# Shaping a minibinder against scorpion phospholipin

The target is phospholipin, a phospholipase A2 from scorpions of the family Scorpionidae.

Target sequence: MVDLARRCSGSTEGRFLMWECTKWCGPGNNAKCESDLGPLEADKCCRTHDHCDYIASGETKYGITNYAFFTKLNCKCEEAFDRCLTEAYNKEEKESAKSSTKRLQNFYFGTYSPECYVVTCNSKRSGRDAGCENGVATWKKSYKD

Starting minibinder sequence: NLEKALKKLVREAENAESFEEMERIAEEIMRTSGLTDEEKELFKEDFPILLYAAKPKRRRKHQ

Here is the predicted structure of the unmutated complex.
Amino acid sequence: MVDLARRCSGSTEGRFLMWECTKWCGPGNNAKCESDLGPLEADKCCRTHDHCDYIASGETKYGITNYAFFTKLNCKCEEAFDRCLTEAYNKEEKESAKSSTKRLQNFYFGTYSPECYVVTCNSKRSGRDAGCENGVATWKKSYKD
Amino acid sequence: NLEKALKKLVREAENAESFEEMERIAEEIMRTSGLTDEEKELFKEDFPILLYAAKPKRRRKHQ
């Protein structure tokens, strides 16, 4: 199904499938710039989530390795994403937008339920806010773990 | 049922090597899982979330 077209009012033109009415919730992004957002409030959440610290498929980082095809993210980023989607749901006025947001959230955190990692920094000299280049991580089955 | 098919999709896609392989996995699951036409539509609606989950974050960080 190379052509699982997105269904948003007026367009099915995305190269890869994006979540309906979003520019950041899918492979890469369809945004022209950082301020370019689709009409769904959840798009802000995906934009922020797209900038998270991550471990790519096959990559070793923080002393751990991601063997899955899925990108693994820092657990704090996954928690922030879940909370952001709840806020987006509450802000939506149209029931179709609320439903779309809830489906995204339920699938991502209910069905997919990604593993995530927690980084512990080795030393104060290694930096405290910069992703802890020399930090060591452990896997969690989910951010709620 | 639909929930089982989606969970199977997640398990099998974990070992995929490309988005095209994920799509083929999804098609096979829809063909073989006994889903109704309505359930197949719901299955297709959720598939993009796995594409989102598989994407590299800021893969083009040097642009």
């Amino acid at each position: 199904m190379v052509d699982l077209a997105r269904r948003c009012s007026g367009s099915t033109e995305g190269r890869f499938l994006m979540w309906e009415c979003t520019k950041w919730c899918g492979p890469g992004n369809n945004a022209k710039c950082e301020s370019d957002l689709g009409p769904l409030e959840a798009d802000k959440c995906c934009r922020t989530h797209d900038h998270c610290d991550y471990i790519a498929s096959g990559e070793t980082k923080y002393g751990i390795t991601n063997y899955a095809f899925f990108t693994k993210l820092n657990c704090k980023c996954e928690e922030a994403f879940d909370r952001c989607l709840t806020e987006a749901y509450n802000k939506e006025e149209k029931e179709s937008a609320k439903s779309s947001t809830k489906r995204l959230q339920n699938f991502y955190f209910g069905t997919y339920s990604p593993e995530c990692y927690v980084v512990t920094c080795n030393s104060k000299r290694s930096g405290r806010d910069a992703g802890c280049e020399n930090g060591v991580a452990t896997w969690k089955k989910s951010y709620k773990d | 049922n639909l929930e089982k098919a989606l969970k199977k999709l997640v398990r099998e896609a974990e070992n995929a090597e490309s988005f095209e392989e994920m799509e083929r996995i999804a098609e096979e699951i829809m063909r073989t899982s006994g889903l109704t036409d309505e359930e197949k539509e719901l299955f297709k609606e959720d598939f993009p979330i796995l594409l989102y989950a598989a994407k590299p974050k800021r893969r083009r960080k040097h642009q």

All structures and binding effects described here come from computation, and none has been measured.

## The binder's tail and the target's F69 loop

Round 1 makes the substitution K57→A, which is predicted to weaken binding. In the binder's C-terminal tail, K57 forms a salt bridge with the target's D50 and lies against its Y54 and L73. Alanine has neither the charge nor the reach to do this and keeps no lasting contact, which probably explains the loss. The starting design remains the parent sequence, the one on which the next substitutions are made.

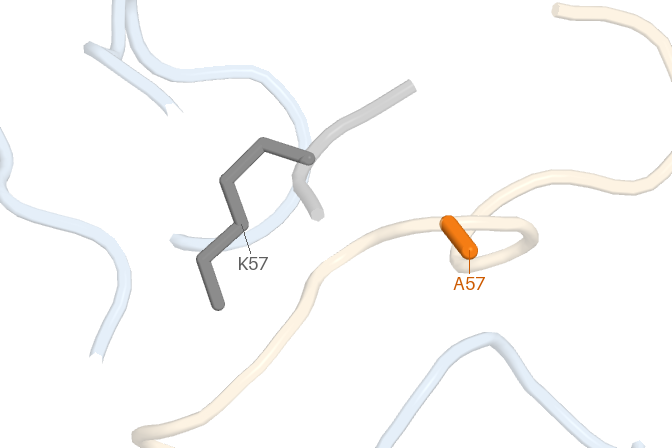
K57→A, with the old binder overlaid on the new pose and no target residue near enough to draw; close-ups show old side chains in gray, new ones in orange and target residues in blue. Here and below, any dashes link polar atoms that lie close in one sampled model; the discussion ignores those that don't recur across predictions.

Round 2 combines A13→R, F19→N and K55→Q, and predicted binding weakens sharply. In the parent sequence, A13 and F19 meet the target's F70 and F69, while K55 hydrogen-bonds to the backbone of its W24, G26 and G28 and pairs with its D50. The variant cannot be placed on the target with confidence, so there are no new contacts to interpret, and no single substitution can be blamed.

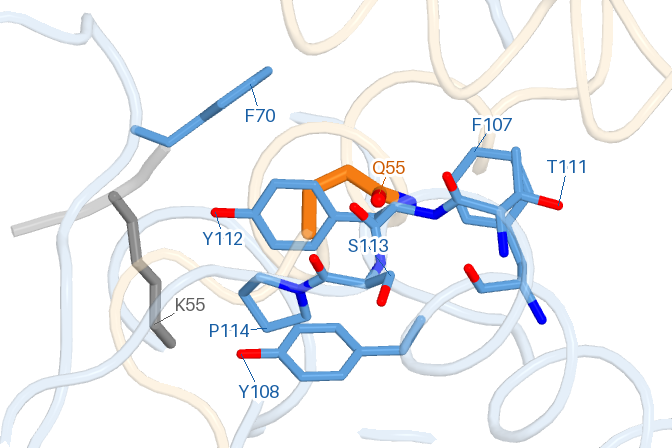
K55→Q, with the variant overlaid on the earlier pose and target residues including F70, F107, Y108 and Y112.

In round 3, F47→K with K57→L is predicted to weaken binding greatly. Position 47, in the binder's third helix, makes no regular contact with the target as either residue, so any effect there may involve the binder's own fold. Leucine at 57 loses the salt bridge to the target's D50 and fails to settle against its Y54 and L73.

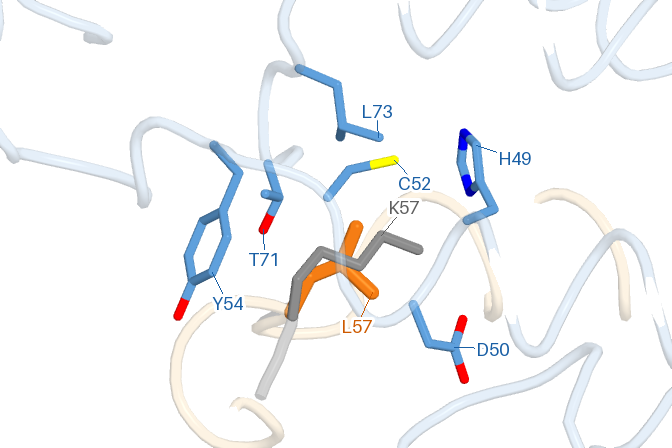
K57→L near the target's D50, Y54 and L73.

Round 4 tries E14→D and M30→Q, a pair predicted to weaken binding. The shorter aspartate in the first helix keeps the contacts that glutamate makes with the target's A68, F69 and F70, and position 30 stays off the interface. Elsewhere, the binder's A13 leaves the target's F70 and its F19 leaves the target's P27. A small shift in fit is possible, but the substituted residues' own contacts do not explain the result.

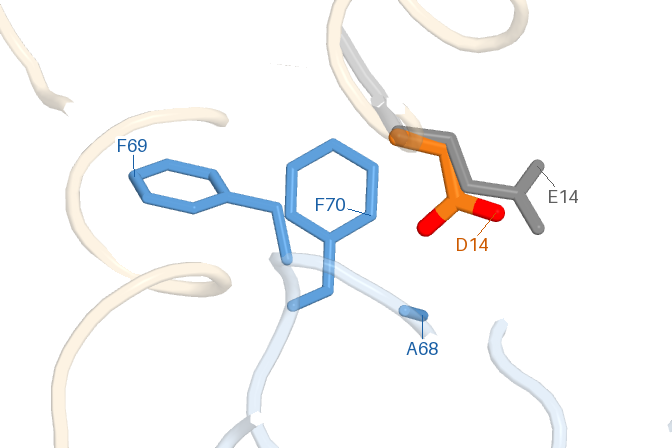
E14→D beside the target's A68, F69 and F70.

## The pocket around H49 and D50, and its rim

Round 5 introduces Y52→R, K55→M and K57→P, which together are predicted to strengthen binding. Y52, near the end of the third helix, occupies a target pocket lined by C25, G26, C46, H49, D50, F81 and Y108. Arginine gives up the aromatic neighbors F81 and Y108, but forms a salt bridge with D50 and hydrogen bonds to H49 and the backbone of W24, G26 and C46. An acid surrounded by backbone carbonyls is a natural home for its positively charged group.

R52 thus appears to take over much of the polar work of K55, whose replacement, methionine, rests against the target's P27. The binder's P57 fits against the target's D50, Y54 and L73 and may stiffen the tail. The individual contributions cannot be separated, and all three substitutions enter the parent sequence.

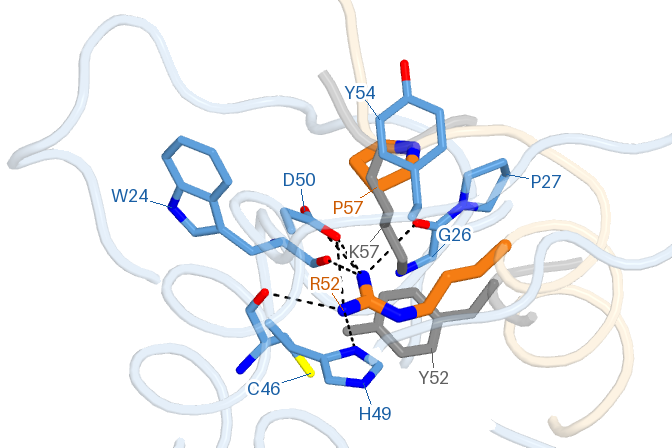
Y52→R and K57→P among the target's W24, G26, C46, H49, D50 and Y54.

With K7→D, E17→Y and L42→T in round 6, binding is predicted to weaken. All three positions sit at the margins, only grazing the target's T111, F69 and R103, respectively, both before and after. The binder's R52 loses its close fit against the target's C46, but the contacts offer no clear cause.

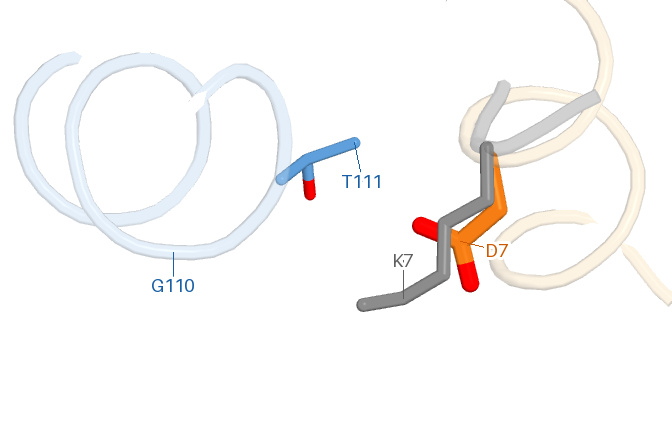
K7→D near the target's G110 and T111.

Round 7 pairs R52→Q with P57→Y and is predicted to weaken binding substantially. Glutamine still hydrogen-bonds to the target's G26 and D50, but it is shorter and uncharged, and both the salt bridge and the bonds to W24, C46 and H49 disappear. Tyrosine at 57 leaves the target's Y54 and L73 and merely brushes its G28. Either loss could matter, since both the pocket and the tail lose their grip.

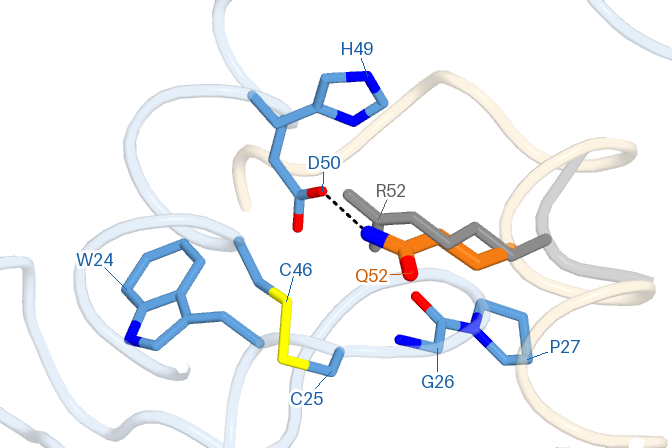
R52→Q with the target's W24, G26, C46, H49 and D50.

Round 8 changes only A53→L, and the predicted weakening is large. Alanine sits against the target's F70 and Y112, with its backbone hydrogen-bonded to T71. Leucine reaches Y108 and Y112 but loses F70 and that backbone bond, while the binder's V10 and P48 also lose contacts. The likely reason is lack of room: even in hydrophobic surroundings, extra bulk can push a helix out of place.

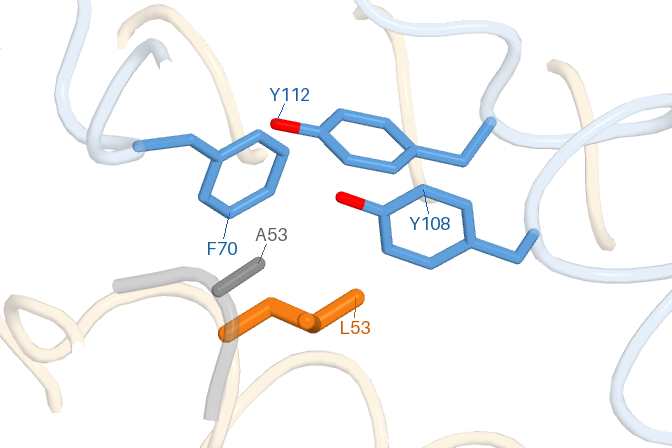
A53→L among the target's F70, Y108 and Y112.

## The edges of the interface and its aromatic face

Round 9 brings F19→Y and E45→Q, leaving predicted binding about the same. Tyrosine in the second helix keeps an aromatic ring against the target's F69. Glutamine at 45 trades a salt bridge with the target's R103 for a hydrogen bond, and also removes a negative charge close to the target's E20. These effects may offset each other. The parent sequence keeps F19 and E45.

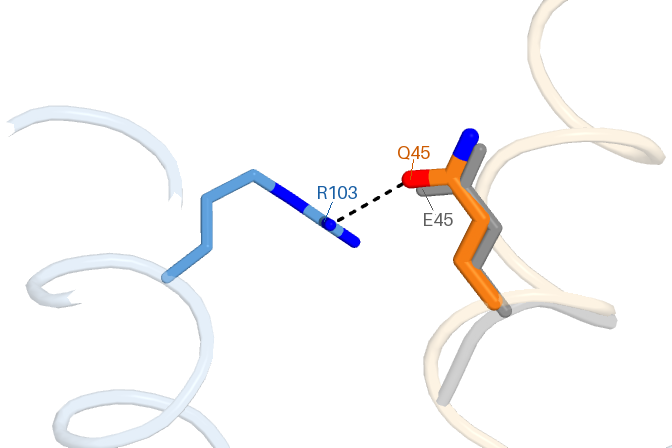
E45→Q beside the target's R103.

A54→V and P57→L, in round 10, are predicted to weaken binding markedly. Valine touches the target's F70 as well as F69, but the binder's F19 loses its own contact with F69. Leucine at 57 retains the target's Y54 and L73 and loses D50. Valine's branched side chain may crowd the end of the helix, or the tail may miss proline's rigidity; this round cannot distinguish the two.

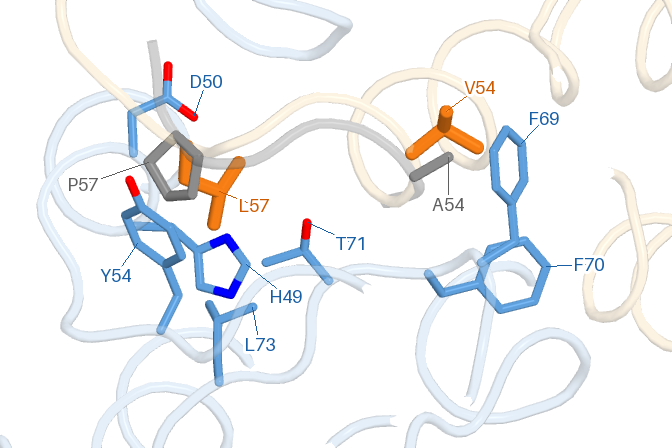
P57→L and A54→V with the target's D50, Y54, F69, F70 and L73.

Round 11 places L6→F and A13→T in the first helix, and predicted binding falls steeply. Both side chains actually touch more of the target: F6 adds T111 to F107, and T13 adds F69 to F70. The contacts therefore give no direct explanation. Larger residues may fit this face poorly, and threonine is less comfortable in a helix than alanine.

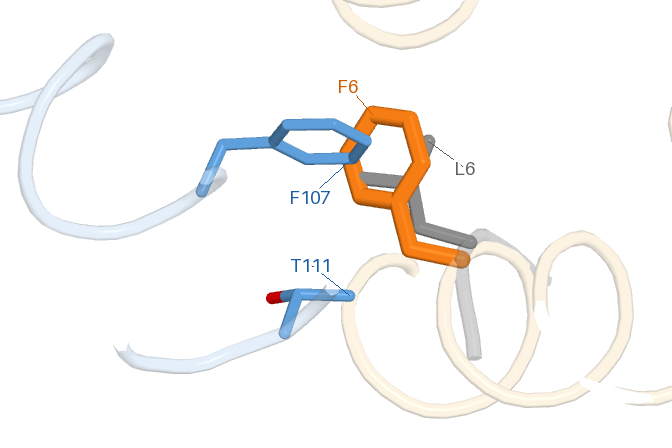
L6→F beside the target's F107 and T111.

In round 12, K61→R makes no appreciable difference to predicted binding. Near the tip of the tail, lysine only skims the target's N29, and arginine finds no consistent partner. Exchanging one positive residue for another at such a loosely engaged position plausibly changes little, and K61 stays.

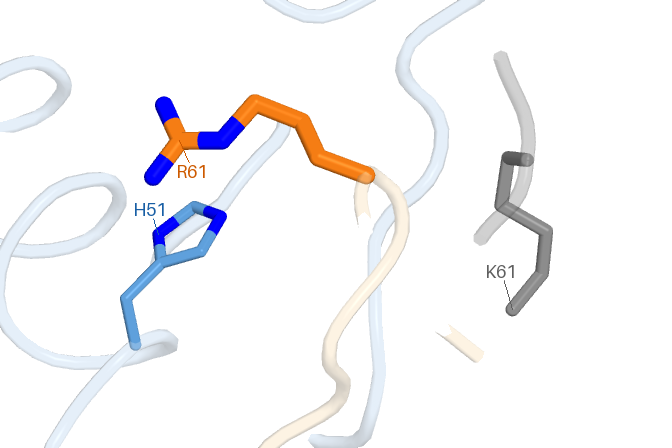
K61→R near the target's H51, with the old binder overlaid on the new pose.

Round 13 combines F19→Q, L51→I and A53→Y, with a severe weakening of predicted binding. The original residues contact the target's F69, P27 and the F70/Y112 pair, respectively, but no reliable bound arrangement emerges for the variant. Tyrosine at 53 is a reasonable suspect, given the result with leucine there, although the other substitutions may contribute.

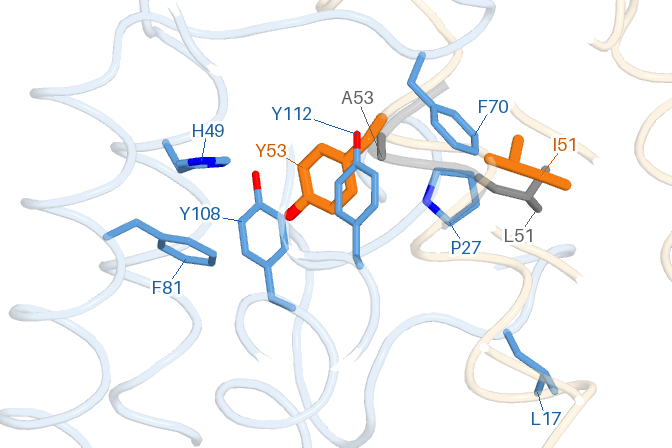
A53→Y and L51→I with target residues including P27, F70, Y108 and Y112.

R58→N, in round 14, leaves predicted binding essentially unchanged. Both side chains make only glancing contact with the target's D50, so the positive charge at this tail position seems to contribute little here. The parent sequence retains R58.

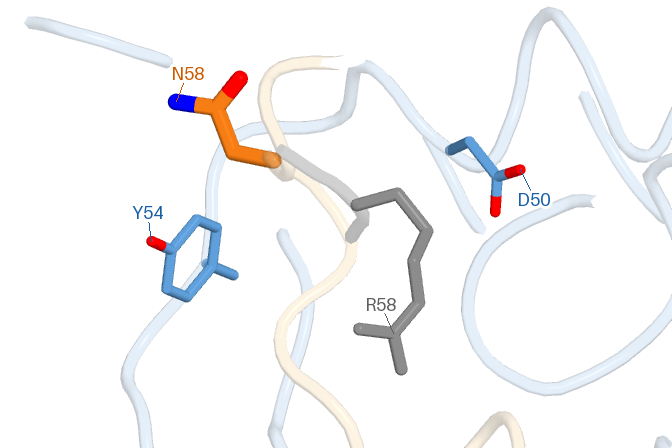
R58→N near the target's D50 and Y54, with the old binder overlaid on the new pose.

## The surfaces around W19, G28 and Y112

Round 15 makes the single substitution P48→M, which is predicted to strengthen binding. Proline, within the third helix, touches the target's L17 and M18; methionine instead lies against its W19 and P27. A long, flexible, nonpolar side chain suits those ring surfaces, and replacing proline restores a backbone NH that may steady the helix.

Other contacts adjust too. The binder's L42 meets the target's R103, and its R58 hydrogen-bonds to the backbone of the target's G28, while R52 loses its bond to the target's G26. M48 joins the parent sequence.

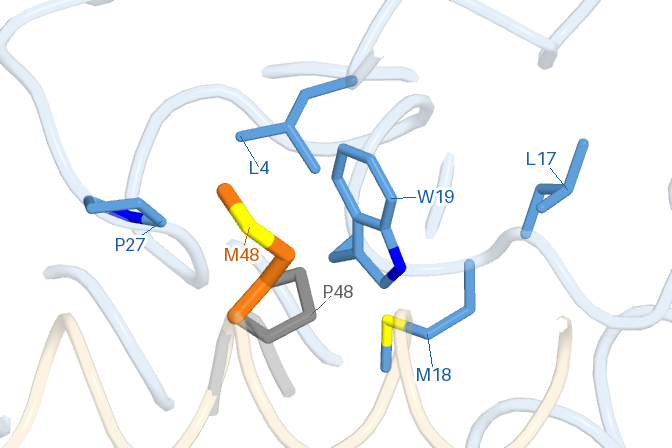
P48→M with the target's L17, M18, W19 and P27.

Round 16 reverses two charges with E14→K and R58→E, and binding is predicted to strengthen. Position 14 leaves the target's F69 and F70 for Y112, where lysine lies along the residue and hydrogen-bonds to its backbone. Meanwhile, the binder's M22, A53 and A54 gain contact with the target's F70, although A53 loses its backbone bond to T71.

Glutamate at 58 still touches the target's G28, but gives up the hydrogen bond there and the salt bridge to D50 that arginine makes in this parent. The contacts suggest that the benefit arises around position 14, but neither substitution is tested alone. Both are carried forward.

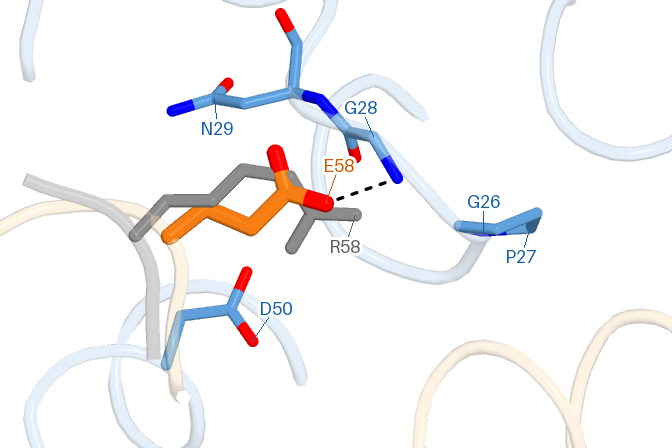
R58→E near the target's G28, N29 and D50.

Round 17 applies A16→L, L50→I and R59→I, which are predicted to weaken binding considerably. Position 16 remains at the fringe of the target's F69, and isoleucine at 50 keeps leucine's partners, F70, F107 and Y112. The clearest local change is at 59, where arginine's contacts with the target's W24 and N29 and its hydrogen bond to the backbone of A31 vanish. The binder's K14 also leaves the target's Y112, so the damage may be spread across the interface.

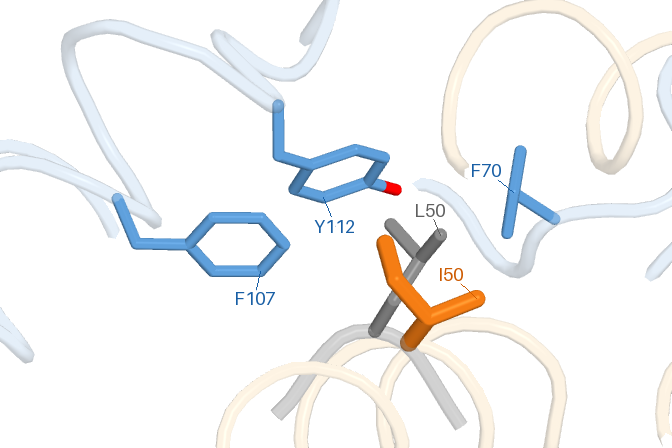
L50→I among the target's F70, F107 and Y112.

In round 18, L2→M, A13→R and M22→F produce a large drop in predicted binding. Position 2 hardly reaches the target in either form. Arginine at 13 presses against the target's F70 and Y112 and brings positive charge near its K72, while phenylalanine at 22 keeps F70 but loses F69. The binder's K14 loses the target's Y112, and A54 loses its backbone bond to the target's T71. Crowding and charge repulsion are both plausible causes.

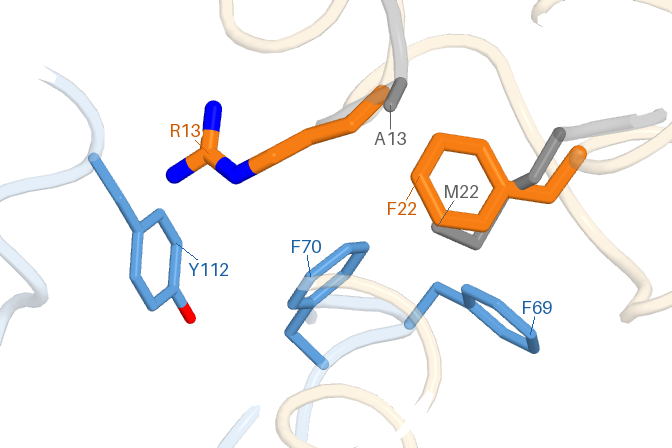
A13→R and M22→F with the target's F69, F70 and Y112.

## What this target wants from a binder

The best design overall is the parent sequence from round 16, carrying E14→K, P48→M, Y52→R, K55→M, K57→P and R58→E. It is predicted to bind far more strongly than the starting design, and its interface is modelled with confidence.

Final sequence: NLEKALKKLVREAKNAESFEEMERIAEEIMRTSGLTDEEKELFKEDFMILLRAAMPPERRKHQ

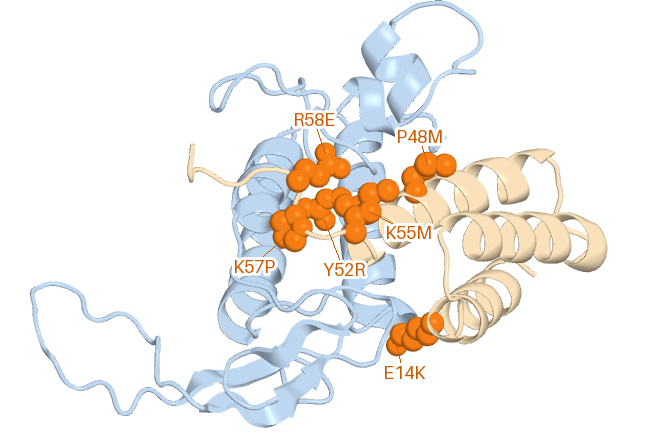
The final complex, with the target in pale blue, the binder in pale orange and side chains that differ from the start as orange spheres.

The predictions favor a third helix that places a long, positively charged hydrogen-bond donor, R52, in the target's H49/D50 pocket. Around it, they favor nonpolar side chains: M48 against the target's W19 and P27, L51 and M55 against P27, and I49 and L50 against F107. Position 53 should stay small, and alanine is also the safer choice at 13 and 54, although those two are only changed alongside other positions.

On the target's aromatic face, the favored design sets L6 and V10 against F107, F19 and M22 against F69, and K14 against Y112. Its E45 and D46 pair with the target's R103, though the charge at 45 appears negotiable. In the tail, it uses P57 against the target's Y54 and R59 against W24 and N29, while positions 58 and 61 tolerate some variation.

The predictions argue most directly against bulk at 53 and against trimming 57 to alanine. With less certainty, because these changes come in combinations, they also discourage a shorter neutral residue at 52, leucine or tyrosine at 57, loss of the aromatic ring at 19, and arginine at 13 near the target's K72.